Interviewer: A histidine near the end of our target, the toluene tolerance transporter from Anaplasma phagocytophilum, sits among side chains from the CDR1 and CDR2 loops of a nanobody binder.

The target is: MEELKTRVRVIVLEDKAVRESLGQAVQEVLDFPRLSKFAMGQYWKDADMRQRDEFQDVYSQYIKKVYVTQLKEFAHHGMKILSVRELGEGKYAVRVRLTHPERRDDFIVLEFHIVEASTLKISDIRINNSLSISVNQRTMVNEVIQKYGIDGAISHFRQ

The starting nanobody is: QVQLQESGGGLVQAGGSLRLSCAVSGIDFDDLNLYWYRQAPGKQRELVAIINSLGTTMYADSAKGRFTISRDNTKNTVYLQMDNLKPEDTAVYYCNAFRLFGQYWGQGTQVTVSS

How do they meet?

Designer: All the structures here, and every verdict on whether binding rises, falls or holds, are computed rather than measured. Numbering runs sequentially along each chain, with no antibody scheme, making that histidine His156. The binder's CDR3 lies against the target's Met140, Asn136 and a hydrophobic patch around Leu71 and Ile127. Its framework reaches the target's Glu143, Lys147 and Tyr148. Each candidate is compared with the template, the best design so far.

Interviewer: If the binder carried Q103W, would its binding get stronger?

Designer: No, it is predicted to weaken. In CDR3, Gln103 only grazes the target's Asn136 and Met140. Tryptophan settles against Met140, but the binder's Tyr35 loses that contact, and the backbone of its Arg99 and Leu100 stops hydrogen bonding to Asn136. The bulky ring may disturb its neighbours, and the template keeps glutamine.

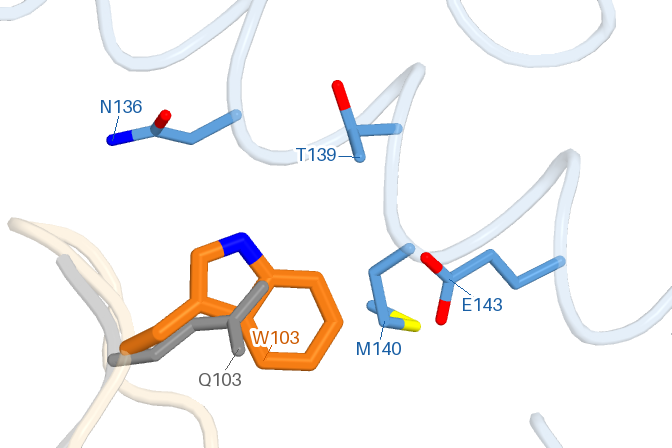
Q103W beside the target's Asn136 and Met140, with the old side chain gray, the new one orange and target residues blue. Throughout, dashed lines are the polar contacts of just the one model drawn; the text goes by what most predictions agree on, which may be fewer bonds.

Interviewer: Should F101V be considered a gain-of-binding mutation?

Designer: No, it loses a great deal of predicted binding. Phe101 in CDR3 covers the target's Leu71, Phe74 and Ile127. Valine is probably too short to span that hydrophobic patch, though this candidate cannot be placed reliably on the target.

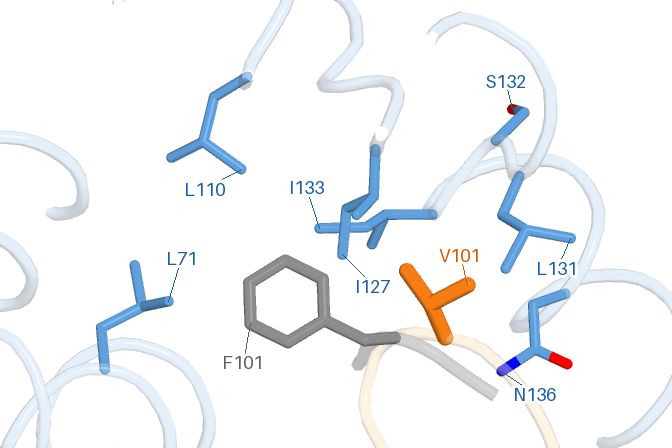
F101V with the target's Leu71, Leu110, Ile127 and Ile133.

Interviewer: Which better describes F98Y, a stronger binder than the template or a weaker one?

Designer: A stronger one, by prediction, and it becomes the template. Phe98 in CDR3 rests against the target's Asn136, Gln137 and Met140. Tyrosine keeps the Met140 contact and adds a hydrogen bond to the target's Glu143. A ring tipped with a hydroxyl seems well suited to a methionine lying beside a carboxylate.

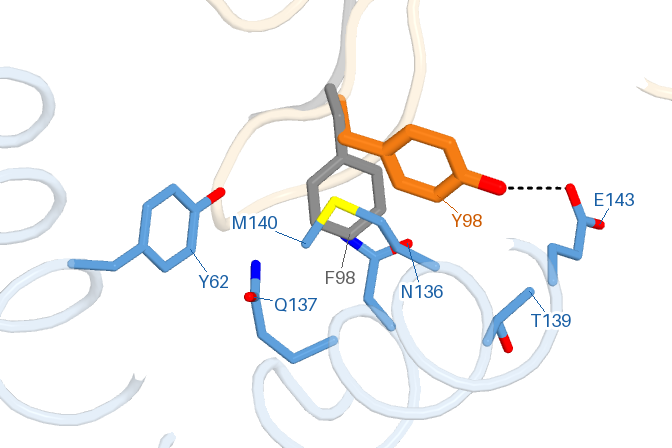
F98Y with the target's Asn136, Gln137, Met140 and Glu143.

Interviewer: Does I51L+N52S+G102A hurt or help?

Designer: Neither; computed binding is about level, so the template stays. In CDR2, position 51 loses a marginal contact with the target's His156. Ser52 keeps asparagine's hydrogen bond to the His156 backbone, but not the one to the target's Arg158. In CDR3, Ala102 adds a backbone hydrogen bond to the target's Asn136. Gains and losses may cancel.

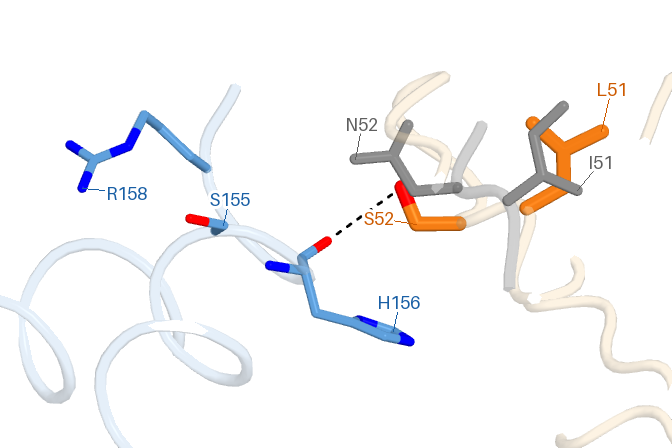
N52S and I51L near the target's Ser155, His156 and Arg158.

Interviewer: Would Y35R+L54Y+G102Y strengthen binding?

Designer: No, it is expected to weaken sharply, and no dependable arrangement emerges. In the template, Tyr35 of CDR1 contacts the target's Met140 and His156, Leu54 of CDR2 meets its Gln159, and Gly102 skims its Leu131 and Asn136. Replacing a buried-looking ring with a charge could hurt, as could crowding the glycine's place, but the blame cannot be assigned.

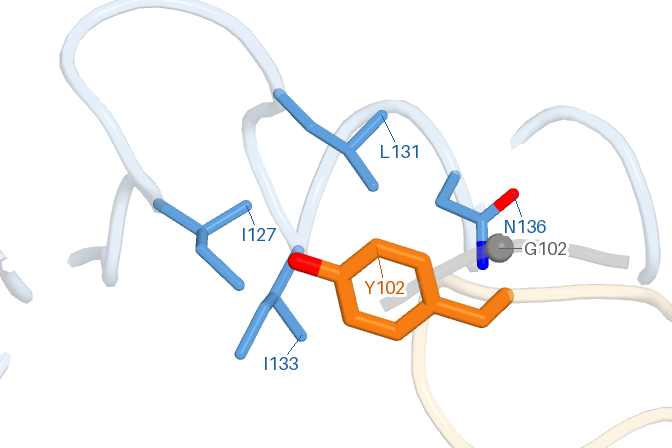
G102Y laid onto the template's pose, near the target's Leu131, Ile133 and Asn136.

Interviewer: Does M58L count as a gain of binding?

Designer: Yes, a predicted gain, and it is carried forward. Met58 in CDR2 lies across the target's Tyr148, Gly152, Ser155 and His156. Leucine touches only Tyr148 and Gly152, but the binder's Leu47 now meets the target's Glu143, and its Ile50 the target's Val144. A shorter, less flexible side chain may let its neighbours sit closer.

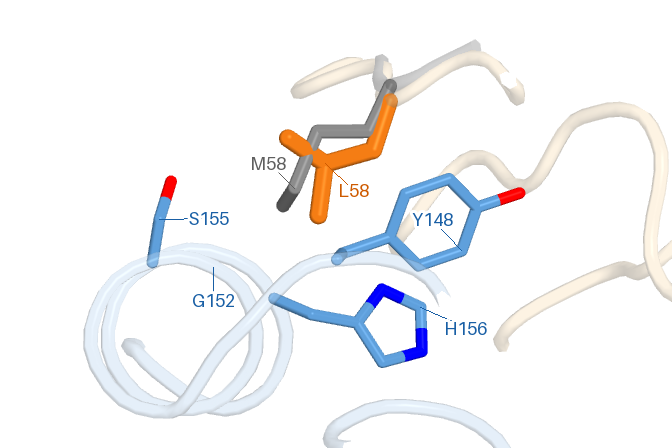
M58L with the target's Tyr148, Gly152, Ser155 and His156.

Interviewer: Is the N52D candidate a stronger binder or a weaker one?

Designer: A far weaker one in the predictions, with no trustworthy placement. The binder's Asn52 hydrogen bonds to the target backbone at His156 and Arg158. Asparagine and the serine tolerated earlier can both donate hydrogen bonds. Aspartate's side chain cannot, and its charge would probably be unwelcome beside backbone carbonyls.

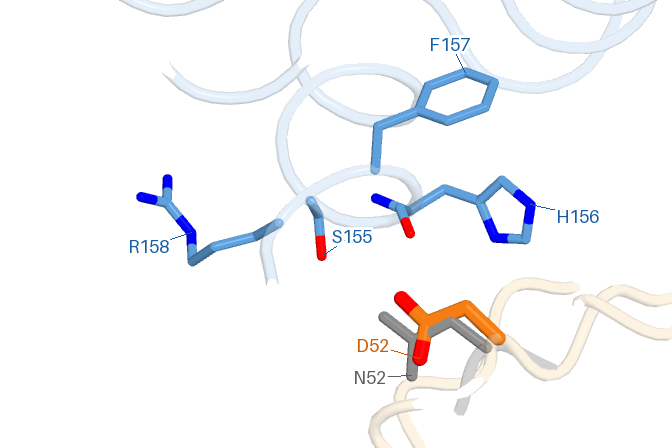
N52D laid onto the template's pose, beside the target's His156, Phe157 and Arg158.

Interviewer: Does L58I help or hurt?

Designer: It hurts predicted binding, so leucine stays. Isoleucine still meets the target's Tyr148 and Gly152 and adds His156, while the binder's Ile50 loses the target's Val144. Branching nearer the backbone may spoil the neighbouring fit, since that Val144 contact is also missing with methionine.

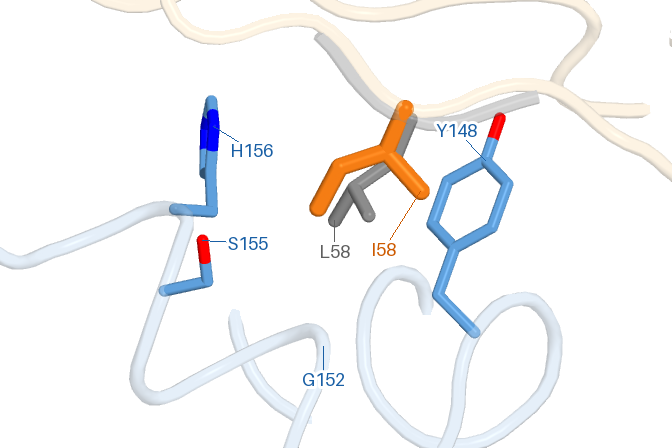
L58I with the target's Tyr148, Gly152 and His156.

Interviewer: If the binder carried N33Q, would it hold on more tightly?

Designer: No, modelled binding falls steeply. Asn33 in CDR1 leans on the target's His156. The longer glutamine hydrogen bonds to the target's Tyr62 and His156 and reaches its Phe157. Meanwhile the binder's Tyr35, Leu47 and Leu100 lose packing against the target's His156, Glu143 and Leu71, respectively. Those losses may matter, but the contacts do not readily explain so large a drop.

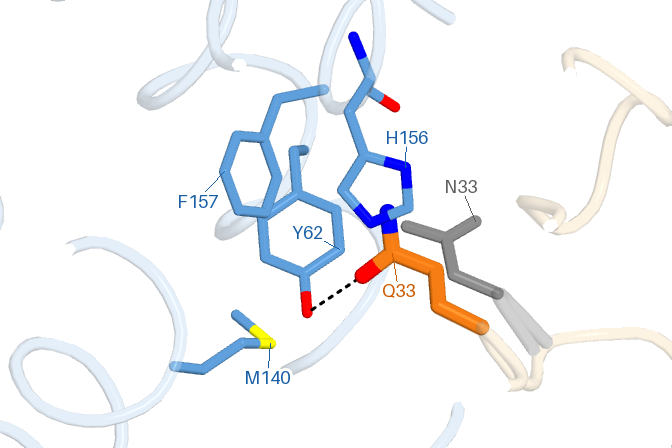
N33Q with the target's Tyr62, His156 and Phe157.

Interviewer: Should I consider I50M+Y59D+R99P a gain?

Designer: No, it is computed to be about neutral, and is not kept. In CDR2, Met50 covers the target's Val144, Tyr148 and His156 as isoleucine does, and position 59 remains at the fringe. In CDR3, Pro99 gives up arginine's salt bridge to the target's Glu73 and makes a backbone hydrogen bond to its Asn136. The salt bridge looks dispensable in this combination.

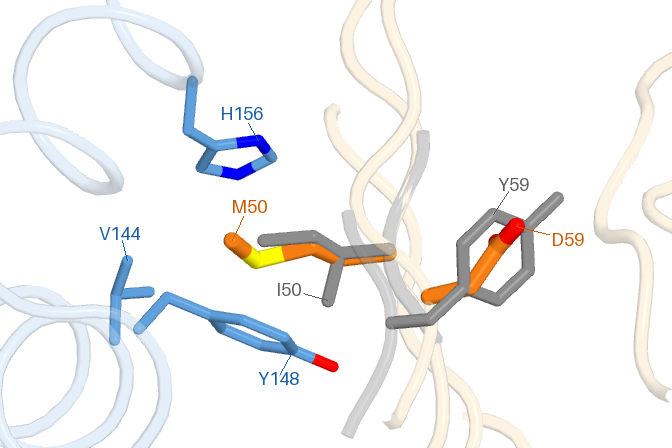
I50M and Y59D near the target's Val144, Tyr148 and His156.

Interviewer: Which describes L54G+T57A+R99Y, stronger or weaker?

Designer: Stronger, as predicted, and all three mutations enter the template. In CDR2, Gly54 drops leucine's contact with the target's Gln159, and position 57 has no lasting contact either way. Tyr99 loses the Glu73 salt bridge, but the binder's backbone at 99, 100 and 102 now hydrogen bonds to the target's Asn136. Better seating of CDR3 is a plausible cause, though no single mutation can take the credit.

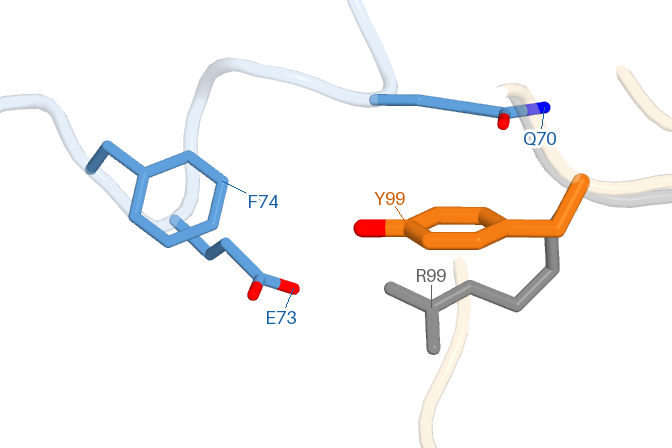
R99Y with the target's Gln70, Glu73 and Phe74.

Interviewer: Say whether F101I hurts or helps.

Designer: It hurts modelled binding. The binder's Phe101 here spans the target's Leu71, Leu110, Ile127 and Ile133, whereas isoleucine reaches only Ile127 and Ile133. The binder's Tyr98 also loses its bond to Glu143. Together with valine's result, this suggests that the patch needs reach as well as hydrophobicity.

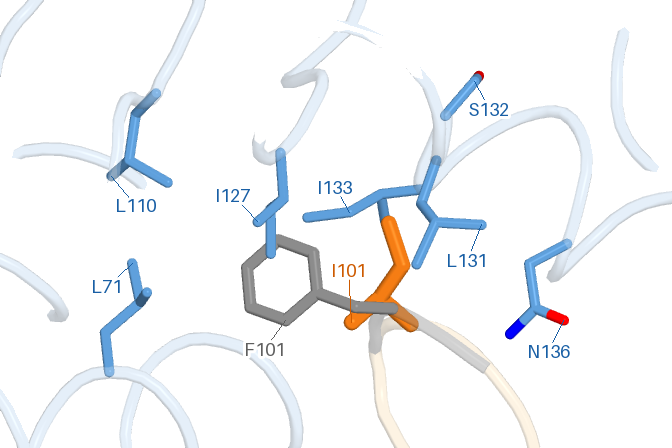
F101I with the target's Leu71, Leu110, Ile127 and Ile133.

Interviewer: Would binding get stronger with Y35I?

Designer: No, it is predicted to be much weaker, and where the binder sits becomes uncertain. Its Tyr35 lies against the target's Met140 and His156 and hydrogen bonds to the histidine. Isoleucine offers neither the flat ring nor the hydroxyl, and either loss could matter. The earlier candidate with arginine here also lacks that ring.

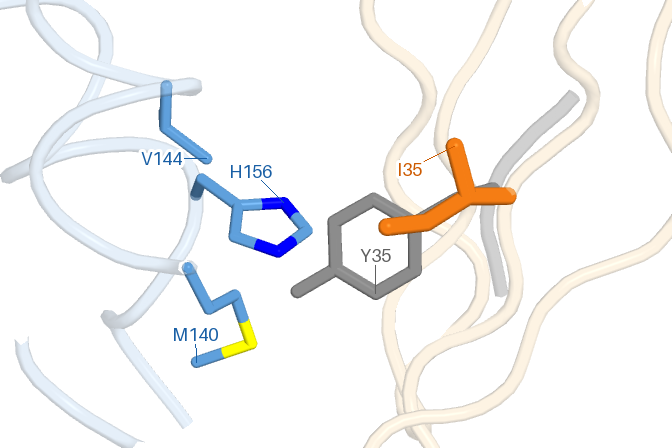
Y35I with the target's Met140, Val144 and His156.

Interviewer: Is N33F+Y98N+Y99G a gain-of-binding candidate?

Designer: No, expected binding is roughly unchanged, and the template stands. The binder's Phe33 extends from His156 to the target's Tyr62 and Phe157. Its Asn98 keeps the target's Met140 and trades the Glu143 hydrogen bond for bonds to Tyr62 and Gln137. Its Gly99 backbone bonds to Asn136 and Gln137, while positions 100 and 102 let go of Asn136. These changes may offset one another.

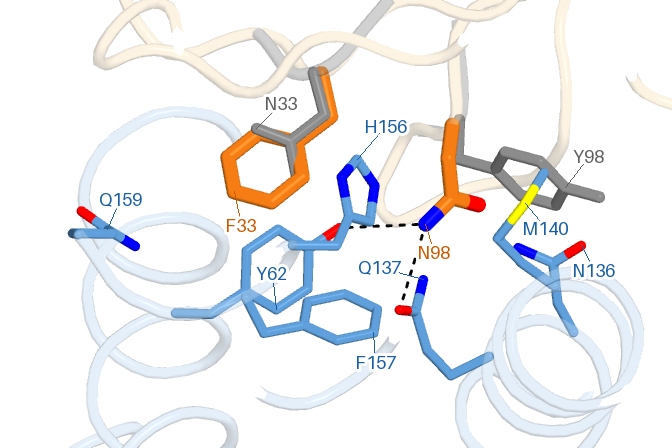
Y98N and N33F with the target's Tyr62, Gln137, Met140, His156 and Phe157.

Interviewer: Is D31W stronger than the template, or weaker?

Designer: Neither; it is modelled as about equivalent, so aspartate stays. Asp31 in CDR1 forms a salt bridge with the target's Lys65. Tryptophan instead lies along that lysine and the target's Thr69, perhaps making up in packing for the lost charge pair.

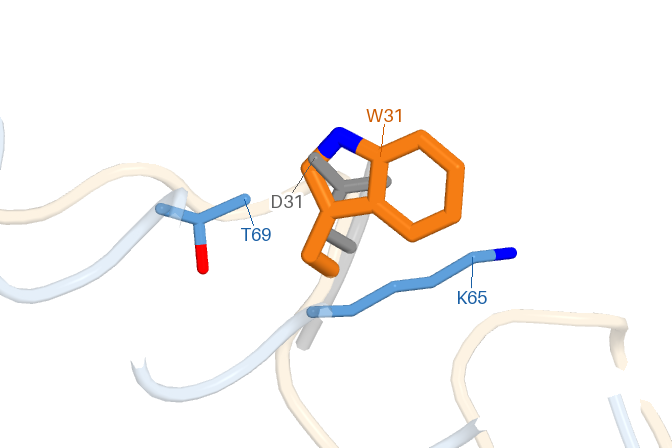
D31W beside the target's Lys65 and Thr69.

Interviewer: Does Y98Q help binding or hurt it?

Designer: It hurts, according to the predictions. Glutamine still touches the target's Met140 but makes no hydrogen bond to its Glu143, and the binder's Leu100 loses its backbone bond to Asn136. Unlike asparagine in the earlier combination, glutamine finds no replacement polar partners, which may explain the difference.

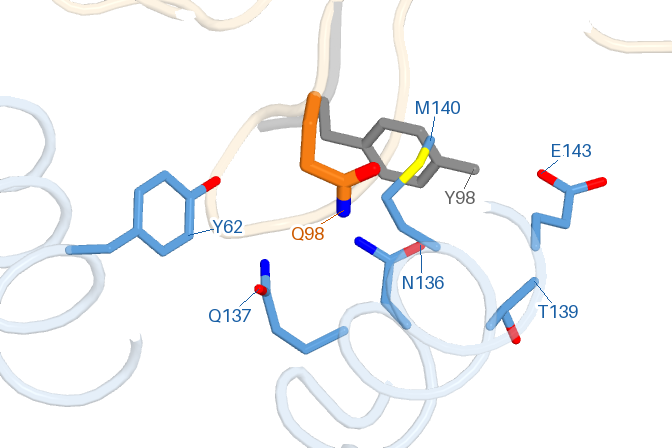
Y98Q with the target's Asn136, Met140 and Glu143.

Interviewer: If the binder carried Y99G alone, would binding strengthen?

Designer: No, predicted binding stays about the same, and tyrosine is retained. The binder's Tyr99 holds the target's Asn136 through its backbone, while glycine merely brushes the target's Gln70 and Gln137. Neighbouring CDR3 contacts shift, including loss of the Leu100 bond to Asn136. The tyrosine ring therefore seems unnecessary for the gain it arrived with.

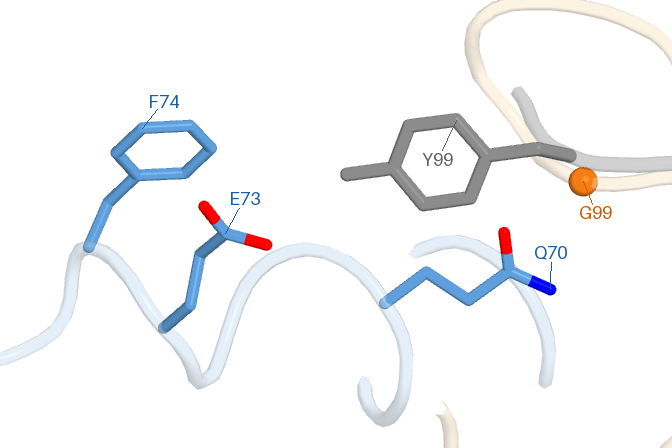
Y99G near the target's Gln70, Glu73 and Phe74.

Interviewer: Should N33K be counted as a gain?

Designer: No, computed binding is about neutral, so asparagine remains. Lysine extends from His156 to the target's Tyr62 and Phe157 and hydrogen bonds to its backbone at His156 and Gln159, while the binder's Tyr98 loses its bond to Glu143. Since lysine is tolerated, size alone cannot explain glutamine's result here.

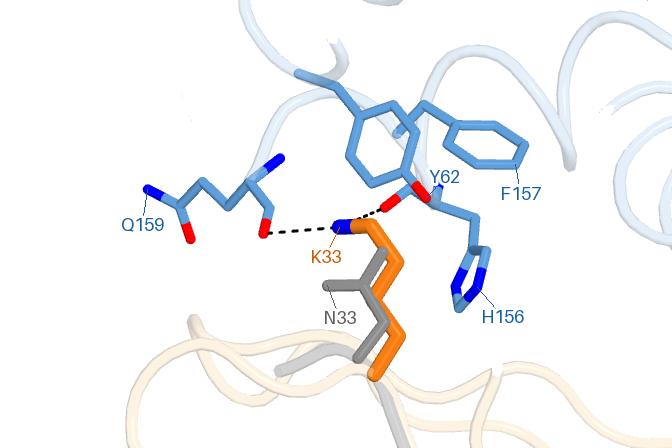
N33K with the target's Tyr62, His156, Phe157 and Gln159.

Interviewer: Which design comes out best overall?

Designer: The template carrying L54G+T57A+M58L+F98Y+R99Y. It is predicted to bind far better than the start, with a confidently modelled interface.

Its sequence is: QVQLQESGGGLVQAGGSLRLSCAVSGIDFDDLNLYWYRQAPGKQRELVAIINSGGTALYADSAKGRFTISRDNTKNTVYLQMDNLKPEDTAVYYCNAYYLFGQYWGQGTQVTVSS

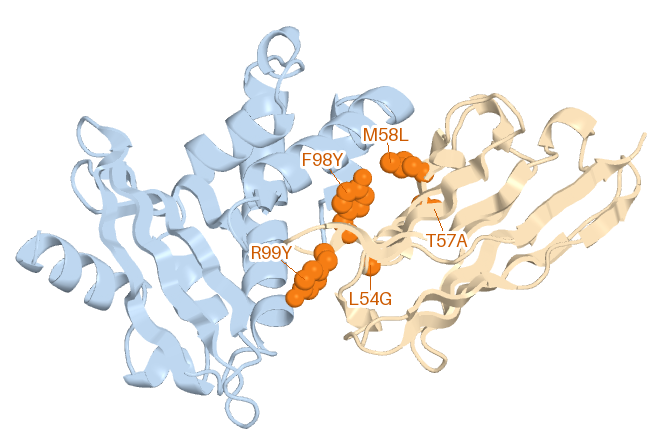
The whole final complex, with the target pale blue, the binder pale orange and side chains that differ from the start as orange spheres.

Interviewer: What does this target want from a binder?

Designer: The predictions favor aromatic anchors on the binder: Phe101 across the hydrophobic patch, Tyr35 against the target's Met140 and His156, and Tyr98 linking its Met140 and Glu143. They also favor a neutral hydrogen bond donor at binder position 52, leucine at 58, and probably a CDR3 backbone close to the target's Asn136. The binder's Leu100 and framework residues Tyr37, Glu46 and Leu47 also form the interface, though no candidate varies them.

Binder positions 31 and 99 tolerate very different side chains, and 50 accepts methionine in combination. The predictions argue against smaller branched residues at 35 and 101, aspartate at 52, isoleucine at 58, glutamine at 33 or 98, and tryptophan at 103. Extra contacts at a mutated position do not ensure better predicted binding, so check what the rest of the interface gives up for them.